Side-chain swaps in a nanobody designed against a bleomycin resistance protein

The target was a bleomycin resistance protein from Bacteroidota: MKLQALRPIFYTTELEATIRFYVDILGFELGEKNDDWGWASLFKDAVEIMLAQPNLHTPFEKPVFTGSFYFNTDNVDALWEKLKDNVKICYEIADFEWGMREFAIYDSNGYLLQFGQPMNDLP

The starting binder was a nanobody (VHH) of 121 residues: EVQLVESGGGLVQAGGSLRLSCAASGFTGIPNSVDWYRQAPGKQRVVVASIFKNGSTLYSNSVKGRFTISRDNAKNTVYLQMNSLKPEDTAVYYCAAQAKDAETGESVEYWGQGTQVTVSS

In silico complex, binder last:
């Protein structure tokens, strides 16, 4: 038995503004969108996420996830240069003792996003 | 010491305009972001507008097209121009800035004290 994919759902009271952030700033593409459900899918390369407005079973005031979302990238430096002046930063790009070059940002709702590249893959 | 001071709040009739100011001092450069939040009575504090270091902006759907965030780097001041005000815009408005702490180098979020905006019908 195999799990085939992971598609996290990010809850937001600002569906349209969040779509604009991911598409215009992070370079995602809008997949499906359903205004009646208050739902959208976004994808970039092999990554897919979903956005949803809160409901009675999933109320939302602010992000309460104590982890983060970690994206592997094939060019962490280029991504940092693209993003660094137009996002809220958690920590700046650096080399870490666990062998990754990475940085972290917050999305427009405050979800923590990390981006990393193995240091052995750097030029 | 880093400080943010909001001003420009007050009472205004629906359809009117206000301009909020967020005066910053003690920063060593342009903040990574400056946000305007609002908190209506009994509600959570929510972001309504943001301006980033490169000058790009984001707006919540509830204010898009009515509110404009801008920055005057010479005065170290960020503004929120609020037009076509509605009773639903009644809230305490806060500015917050993300910038590096001069002593530690870490990114820190700084908050002002808030300014009351009341929109009467």
């Amino acid at each position: 038995m195999k799990l085939q994919a992971l598609r996290p759902i990010f809850y937001t009271t600002e569906l349209e503004a969040t779509i604009r952030f991911y598409v215009d700033i992070l370079g995602f593409e809008l997949g499906e969108k359903n205004d009646d459900w208050g739902w959208a899918s976004l994808f970039k390369d092999a990554v897919e996420i979903m956005l949803a407005q809160p409901n009675l079973h999933t109320p939302f005031e602010k992000p309460v996830f104590t982890g983060s979302f970690y994206f592997n990238t094939d060019n962490v430096d280029a991504l940092w240069e693209k993003l660094k002046d137009n996002v809220k930063i958690c920590y700046e790009i650096a080399d870490f003792e666990w062998g990754m070059r990475e940085f972290a940002i917050y999305d427009s709702n405050g979800y923590l996003l990390q981006f990393g590249q193995p240091m052995n893959d750097l030029p | 010491e880093v400080q943010l001071v909001e001003s420009g709040g007050g009472l205004v009739q629906a359809g009117g305009s206000l301009r909020l100011s967020c005066a910053a001092s003690g920063f060593t450069g342009i903040p990574n972001s400056v946000d305007w939040y609002r908190q209506a009575p009994g509600k959570q504090r929510v972001v309504v507008a943001s301006i980033f270091k490169n000058g790009s902006t984001l707006y919540s759907n509830s204010v898009k097209g009515r509110f404009t965030i801008s920055r005057d780097n010479a005065k170290n001041t960020v503004y929120l121009q609020m037009n076509s005000l509605k009773p639903e815009d009644t809230a305490v408005y806060y500015c917050a800035a993300q910038a590096k702490d001069a002593e530690t180098g870490e990114s820190v979020e700084y908050w002002g004290q808030g300014t009351q905006v009341t929109v009467s019908s």

The site on the target comprised a largely helical stretch from E14 to I25, a helix and the following loop from E81 to E92, and the additional residues E61, Y106 and S108. Both chains are numbered sequentially, without an antibody numbering scheme. All structures and binding effects described here were computed, and none was measured. Each round applied one or more swaps to the parent, meaning the best design up to that point, and compared the variant with it.

In round 1, following L58D in CDR2, the complex was predicted to be less stable. The swap replaced a hydrophobic side chain with a short acidic one. Neither the starting design nor the variant could be placed reliably on the target, so no particular contact explained the decline.

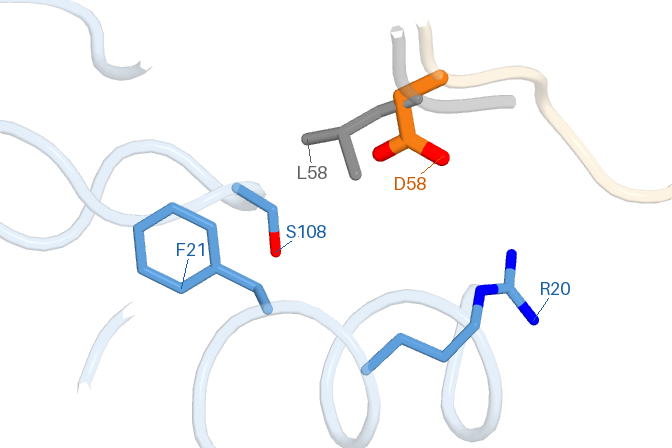
L58D near target R20, F21 and S108, with the old side chain in gray, the new one in orange and target residues in blue. Each close-up shows one of several predicted models, with close polar atoms joined by dashes; only those that persist from model to model count as bonds in the text.

In round 2, with K53N in CDR2, the modelled interaction suffered. A long, positively charged side chain became a short neutral amide. The binding geometry remained uncertain, and the starting design stayed as the parent.

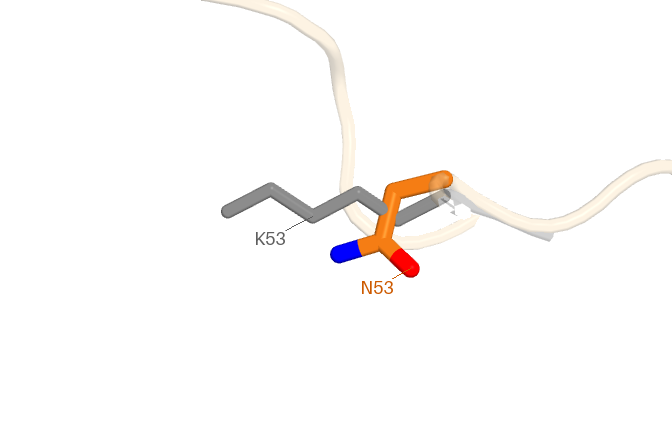
K53N, with the old binder laid onto the new pose and no target residue close enough to be drawn.

In round 3, S33N/Q98L gave a decline in predicted affinity. The swaps enlarged a small polar residue in CDR1 and made a CDR3 position hydrophobic. Their effects could not be separated, and there was no dependable pose to interpret.

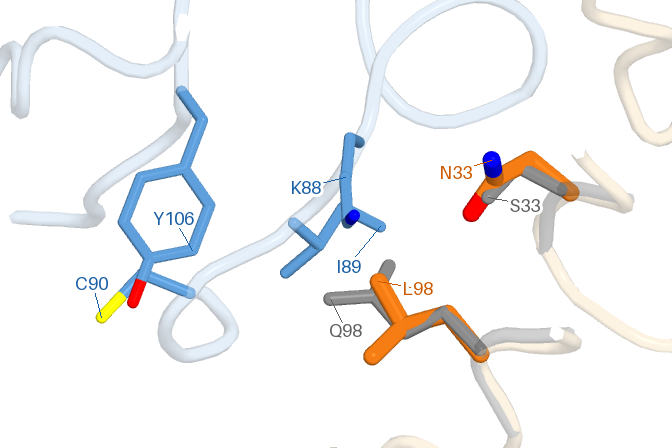
S33N/Q98L with target K88, I89, C90 and Y106.

In round 4, K53Y was predicted to weaken binding. An aromatic ring thus also fell short of the lysine, as the amide had. Both swaps removed a positive charge, which may have mattered, although the placement of this variant was also unresolved.

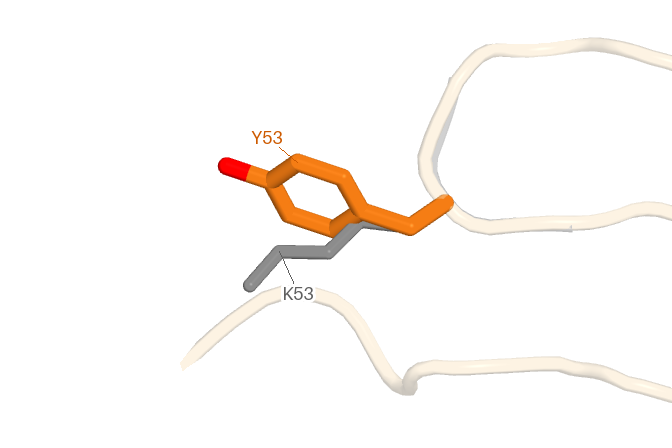
K53Y, with the old binder superimposed on the new pose and no target residue within drawing distance.

In round 5, N54H in CDR2 was expected to cost affinity for the target. Exchanging the amide for an imidazole ring did not settle the nanobody into a defined orientation, and the cause of the loss was unclear.

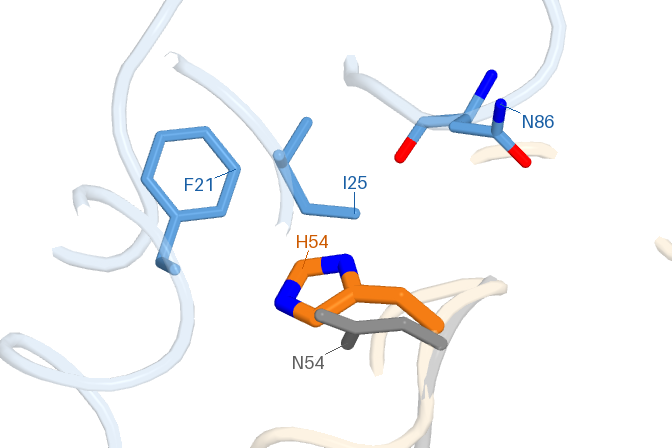
N54H with target F21, I25 and N86, the old binder laid onto the new pose.

In round 6, weaker binding was computed for N32F/N54H. Pairing the histidine with a phenyl ring in CDR1 again gave no trustworthy complex. The starting design was still the parent.

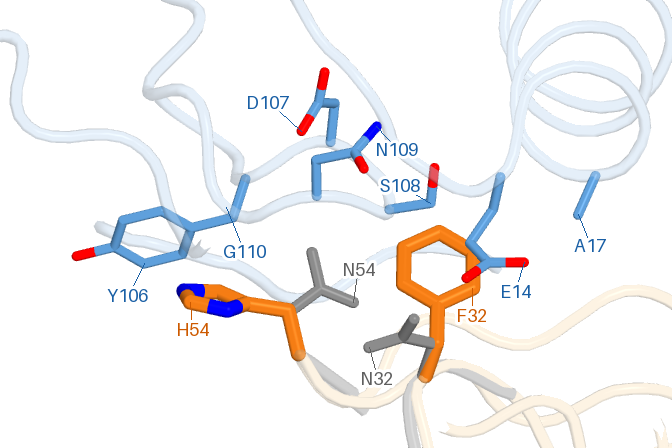
N32F/N54H with target residues including E14, A17, Y106 and S108, the old binder laid onto the new pose.

In round 7, following S107Y in CDR3, the complex was predicted to be far more stable. The nanobody now adopted a credible pose, in which Y107 packed against target I89 and E92 and formed a hydrogen bond with E92. Tyrosine carries a hydroxyl much farther out than serine does and adds a broad ring, which probably suited this pairing of a hydrophobic and an acidic residue. The variant became the parent.

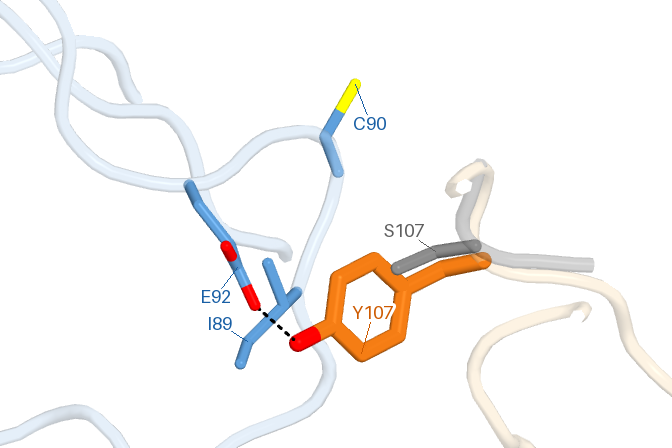
S107Y with target I89, C90 and E92.

In round 8, with N54Y, the modelled interaction suffered badly. In the parent, N54 lay against target D85 and N86 and shared a backbone-to-backbone hydrogen bond with D85. The variant had no well-defined pose, perhaps because a rigid ring was hard to accommodate where the two backbones met. The swap was dropped.

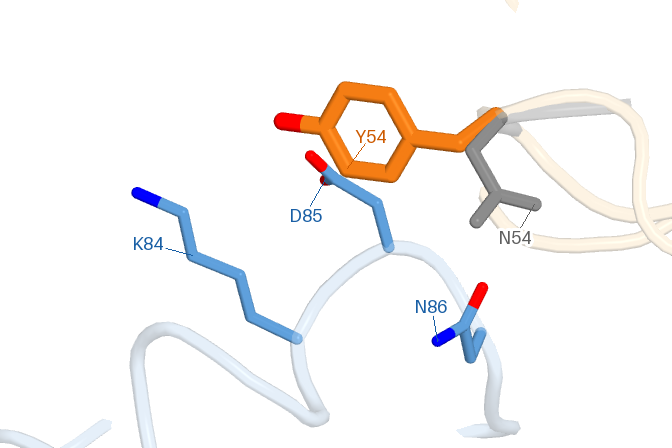
N54Y with target K84, D85 and N86, the variant laid onto the parent's pose.

In round 9, S33N/S56D lowered the predicted affinity and was not kept. Binder S33 had packed against target K88, whereas N33 only grazed it, and a hydrogen bond from binder Y37 to K88 disappeared. Position 56 made only marginal contact with target N86 as either serine or aspartate. Poorer packing around K88 was one possible cause, and added negative charge near an acid-rich surface was another.

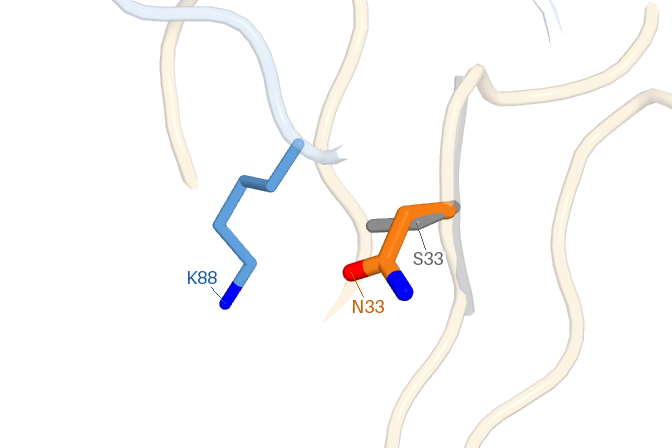
S33N with target K88.

In round 10, N54R/Q98W was predicted to strengthen binding. R54 preserved the backbone hydrogen bond to target D85 and the packing against D85 and N86. W98, like the glutamine before it, contacted target K88 and I89 and hydrogen-bonded to the I89 backbone, but its larger ring also reached target Y106.

Elsewhere in the binder, N32 gained a hydrogen bond to the backbone of target K84, F52 came against I25, and K53 formed a salt bridge with D85. The bond from binder Y37 to K88 was lost here too, suggesting that it was dispensable. Broader aromatic packing and extra positive charge beside D85 could both have helped, but neither swap was tested alone. Both were carried forward.

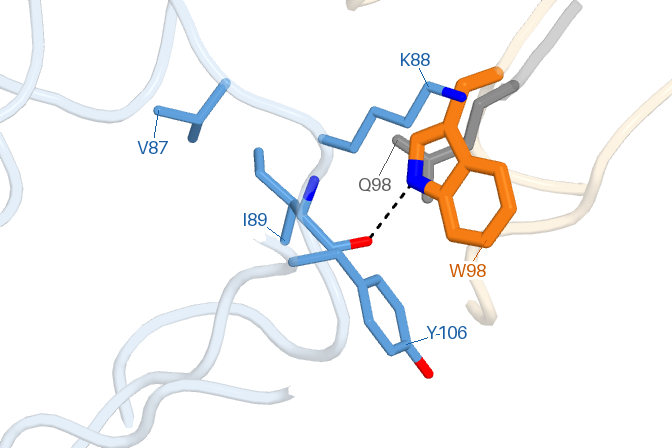
Q98W with target V87, K88, I89 and Y106.

In round 11, the T57D/Y107W variant was expected to lose much of the parent's affinity. Binder T57 had made no persistent contact, while Y107 had engaged target I89 and E92. The variant could no longer be positioned with confidence and was set aside. Tryptophan is bulkier than tyrosine and lacks its hydroxyl, which may have spoiled the fit at E92, although the new charge at position 57 could also have contributed.

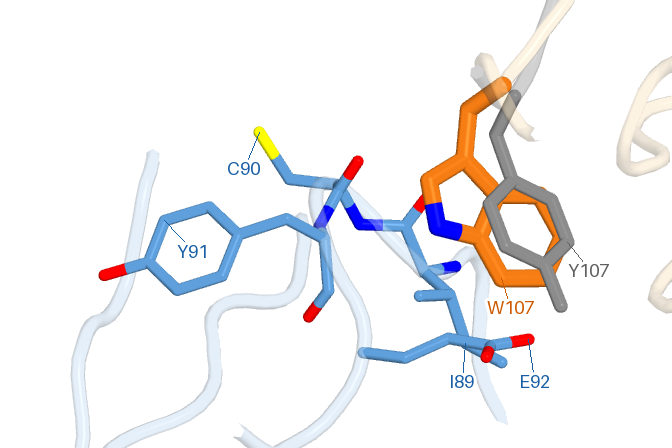
Y107W with target I89, C90, Y91 and E92, the variant laid onto the parent's pose.

In round 12, much weaker binding was computed for N32Y. The parent's asparagine hydrogen-bonded to the backbone at target K84 and V87 and rested against I89, whereas the tyrosine variant had no reliable pose. A compact amide can both donate and accept hydrogen bonds close to a main chain, and a long aromatic side chain probably could not reproduce that geometry. N32 was retained.

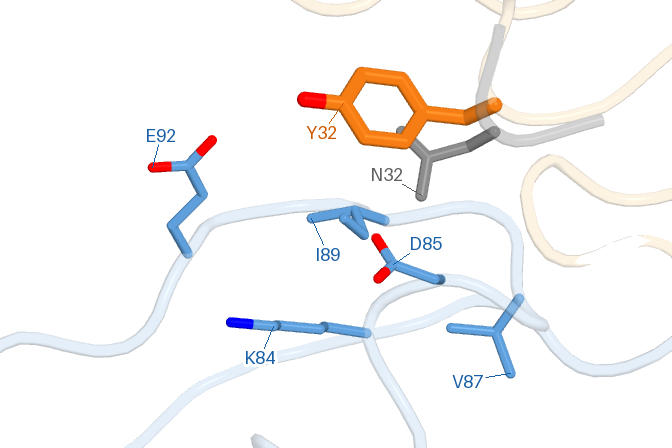
N32Y with target K84, D85, V87, I89 and E92.

In round 13, following D35M/S56M, the complex was predicted to be far less stable. In the parent, D35 in CDR1 formed a salt bridge with target K88, and S56 by now hydrogen-bonded to target N86. Methionine is uncharged and a poor hydrogen-bonding partner, so either swap might account for the loss of a defined pose. Neither was kept.

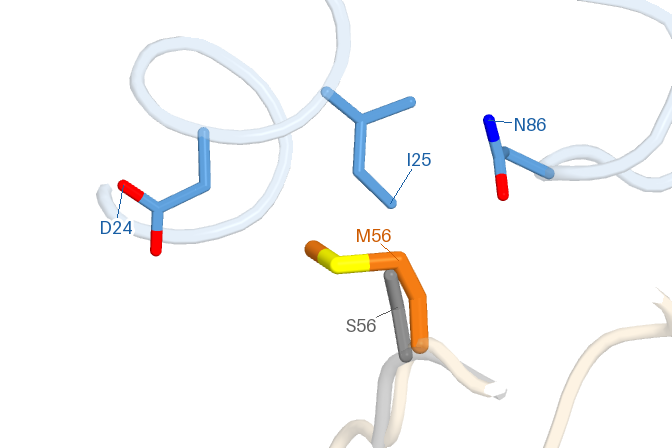
S56M with target D24, I25 and N86.

In round 14, with S33Q/L58W, the modelled interaction deteriorated sharply. Binder S33 had sat against target K88 and L58 against target F21, but the variant's placement was uncertain. Both swaps added bulk at existing contacts, so crowding at one or both was a plausible cause. The parent was unchanged.

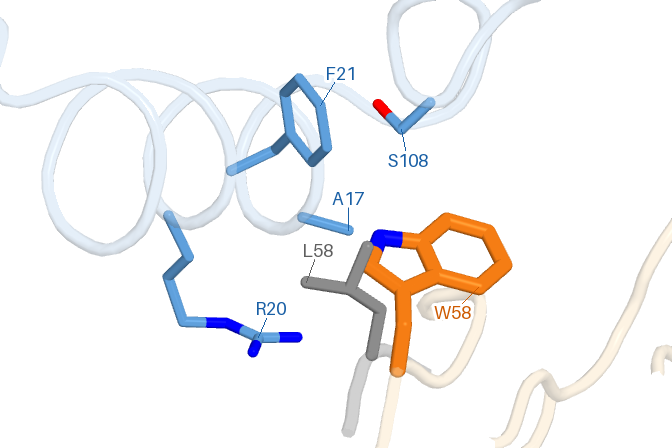
L58W with target A17, R20, F21 and S108.

In round 15, F52Y in CDR2 brought an improvement in predicted affinity. Y52 kept the phenylalanine's contacts with target I25, N86 and V87 and added one with F21, while binder R54 gained a hydrogen bond to the backbone of target E81. No hydrogen bond to the target was seen for the new hydroxyl, so the benefit may have come from fuller packing and a small adjustment of the loop. This variant became the parent.

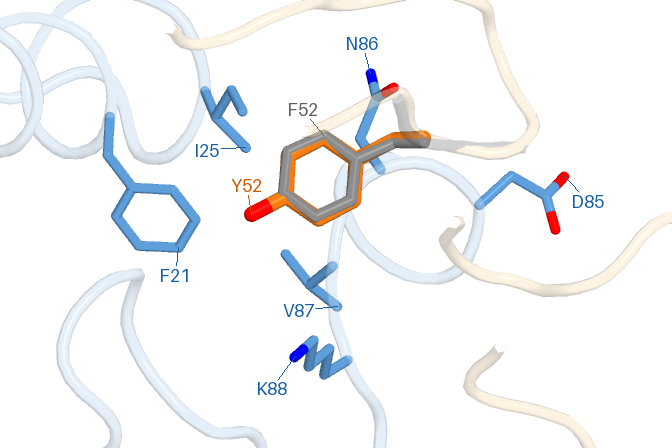
F52Y with target F21, I25, D85, N86, V87 and K88.

In round 16, Y59F/Y107V was predicted to weaken binding greatly. Binder Y59 had only brushed target A17, whereas Y107 had packed against I89 and E92 and hydrogen-bonded to E92. The variant lacked a convincing pose and was discarded. Valine offers neither the reach nor the hydroxyl of tyrosine, making position 107 the likelier cause, although the two swaps were not separated.

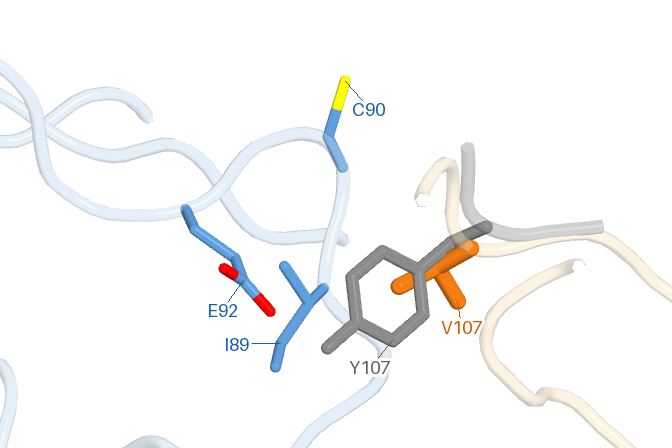
Y107V with target I89, C90 and E92, the variant laid onto the parent's pose.

In round 17, the L58T/K100R variant was expected to lose a great deal of affinity. L58 had packed against target R20 and F21, but the shorter, more polar threonine held no lasting contact, and binder S56 lost its packing against target I25. In CDR3, R100 maintained the lysine's salt bridge with target E92. The contacts therefore pointed to lost packing on the helix, without excluding a cost from the arginine. Neither swap was adopted.

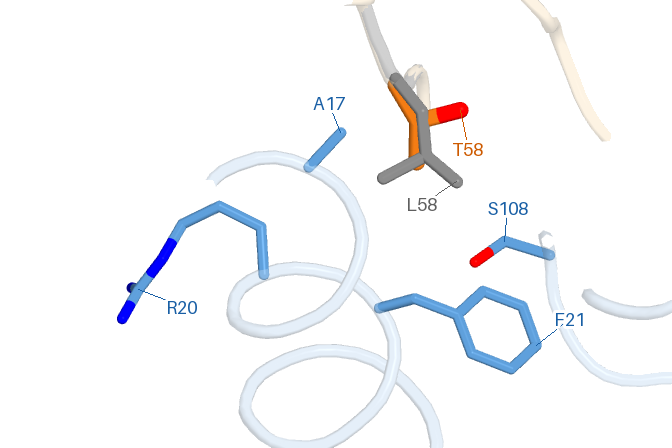
L58T with target A17, R20, F21 and S108.

The best design overall was that of round 15, carrying F52Y/N54R/Q98W/S107Y: EVQLVESGGGLVQAGGSLRLSCAASGFTGIPNSVDWYRQAPGKQRVVVASIYKRGSTLYSNSVKGRFTISRDNAKNTVYLQMNSLKPEDTAVYYCAAWAKDAETGEYVEYWGQGTQVTVSS

It was predicted to bind far better than the starting design, and its interface was modelled with moderate confidence. All three CDRs took part, together with framework contacts from binder Q44 to target E61 and from binder S60 and N61 to target E14.

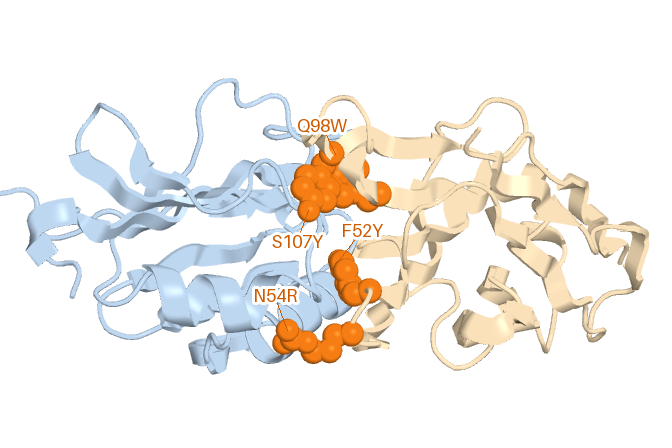
The whole final complex, with the target in pale blue, the binder in pale orange and the side chains that differ from the start as orange spheres.

Overall, the predictions favored a binder that combined aromatic packing with complementary charges along the target loop from D85 to E92. The clearest preference was for tyrosine at binder position 107, against target I89 and E92. Tyrosine at 52 was also favored, spanning that loop and helical residues F21 and I25, while tryptophan at 98 and arginine at 54 were supported as a pair. In the final model, binder K53 and R54 formed salt bridges with target D85, binder K100 with target E92, and binder D35 and E109 with target K88. Around these, the favored design kept small polar side chains at 32, 33 and 56 and a medium-sized hydrophobic one, leucine, at 58.

The predictions argued against aromatic rings at binder positions 32 and 54 and against removing the positive charge at 53. Less directly, because the evidence came mostly from paired swaps, they also argued against enlarging S33, replacing D35 or S56, making position 58 polar or much bulkier, and exchanging Y107 for tryptophan or valine.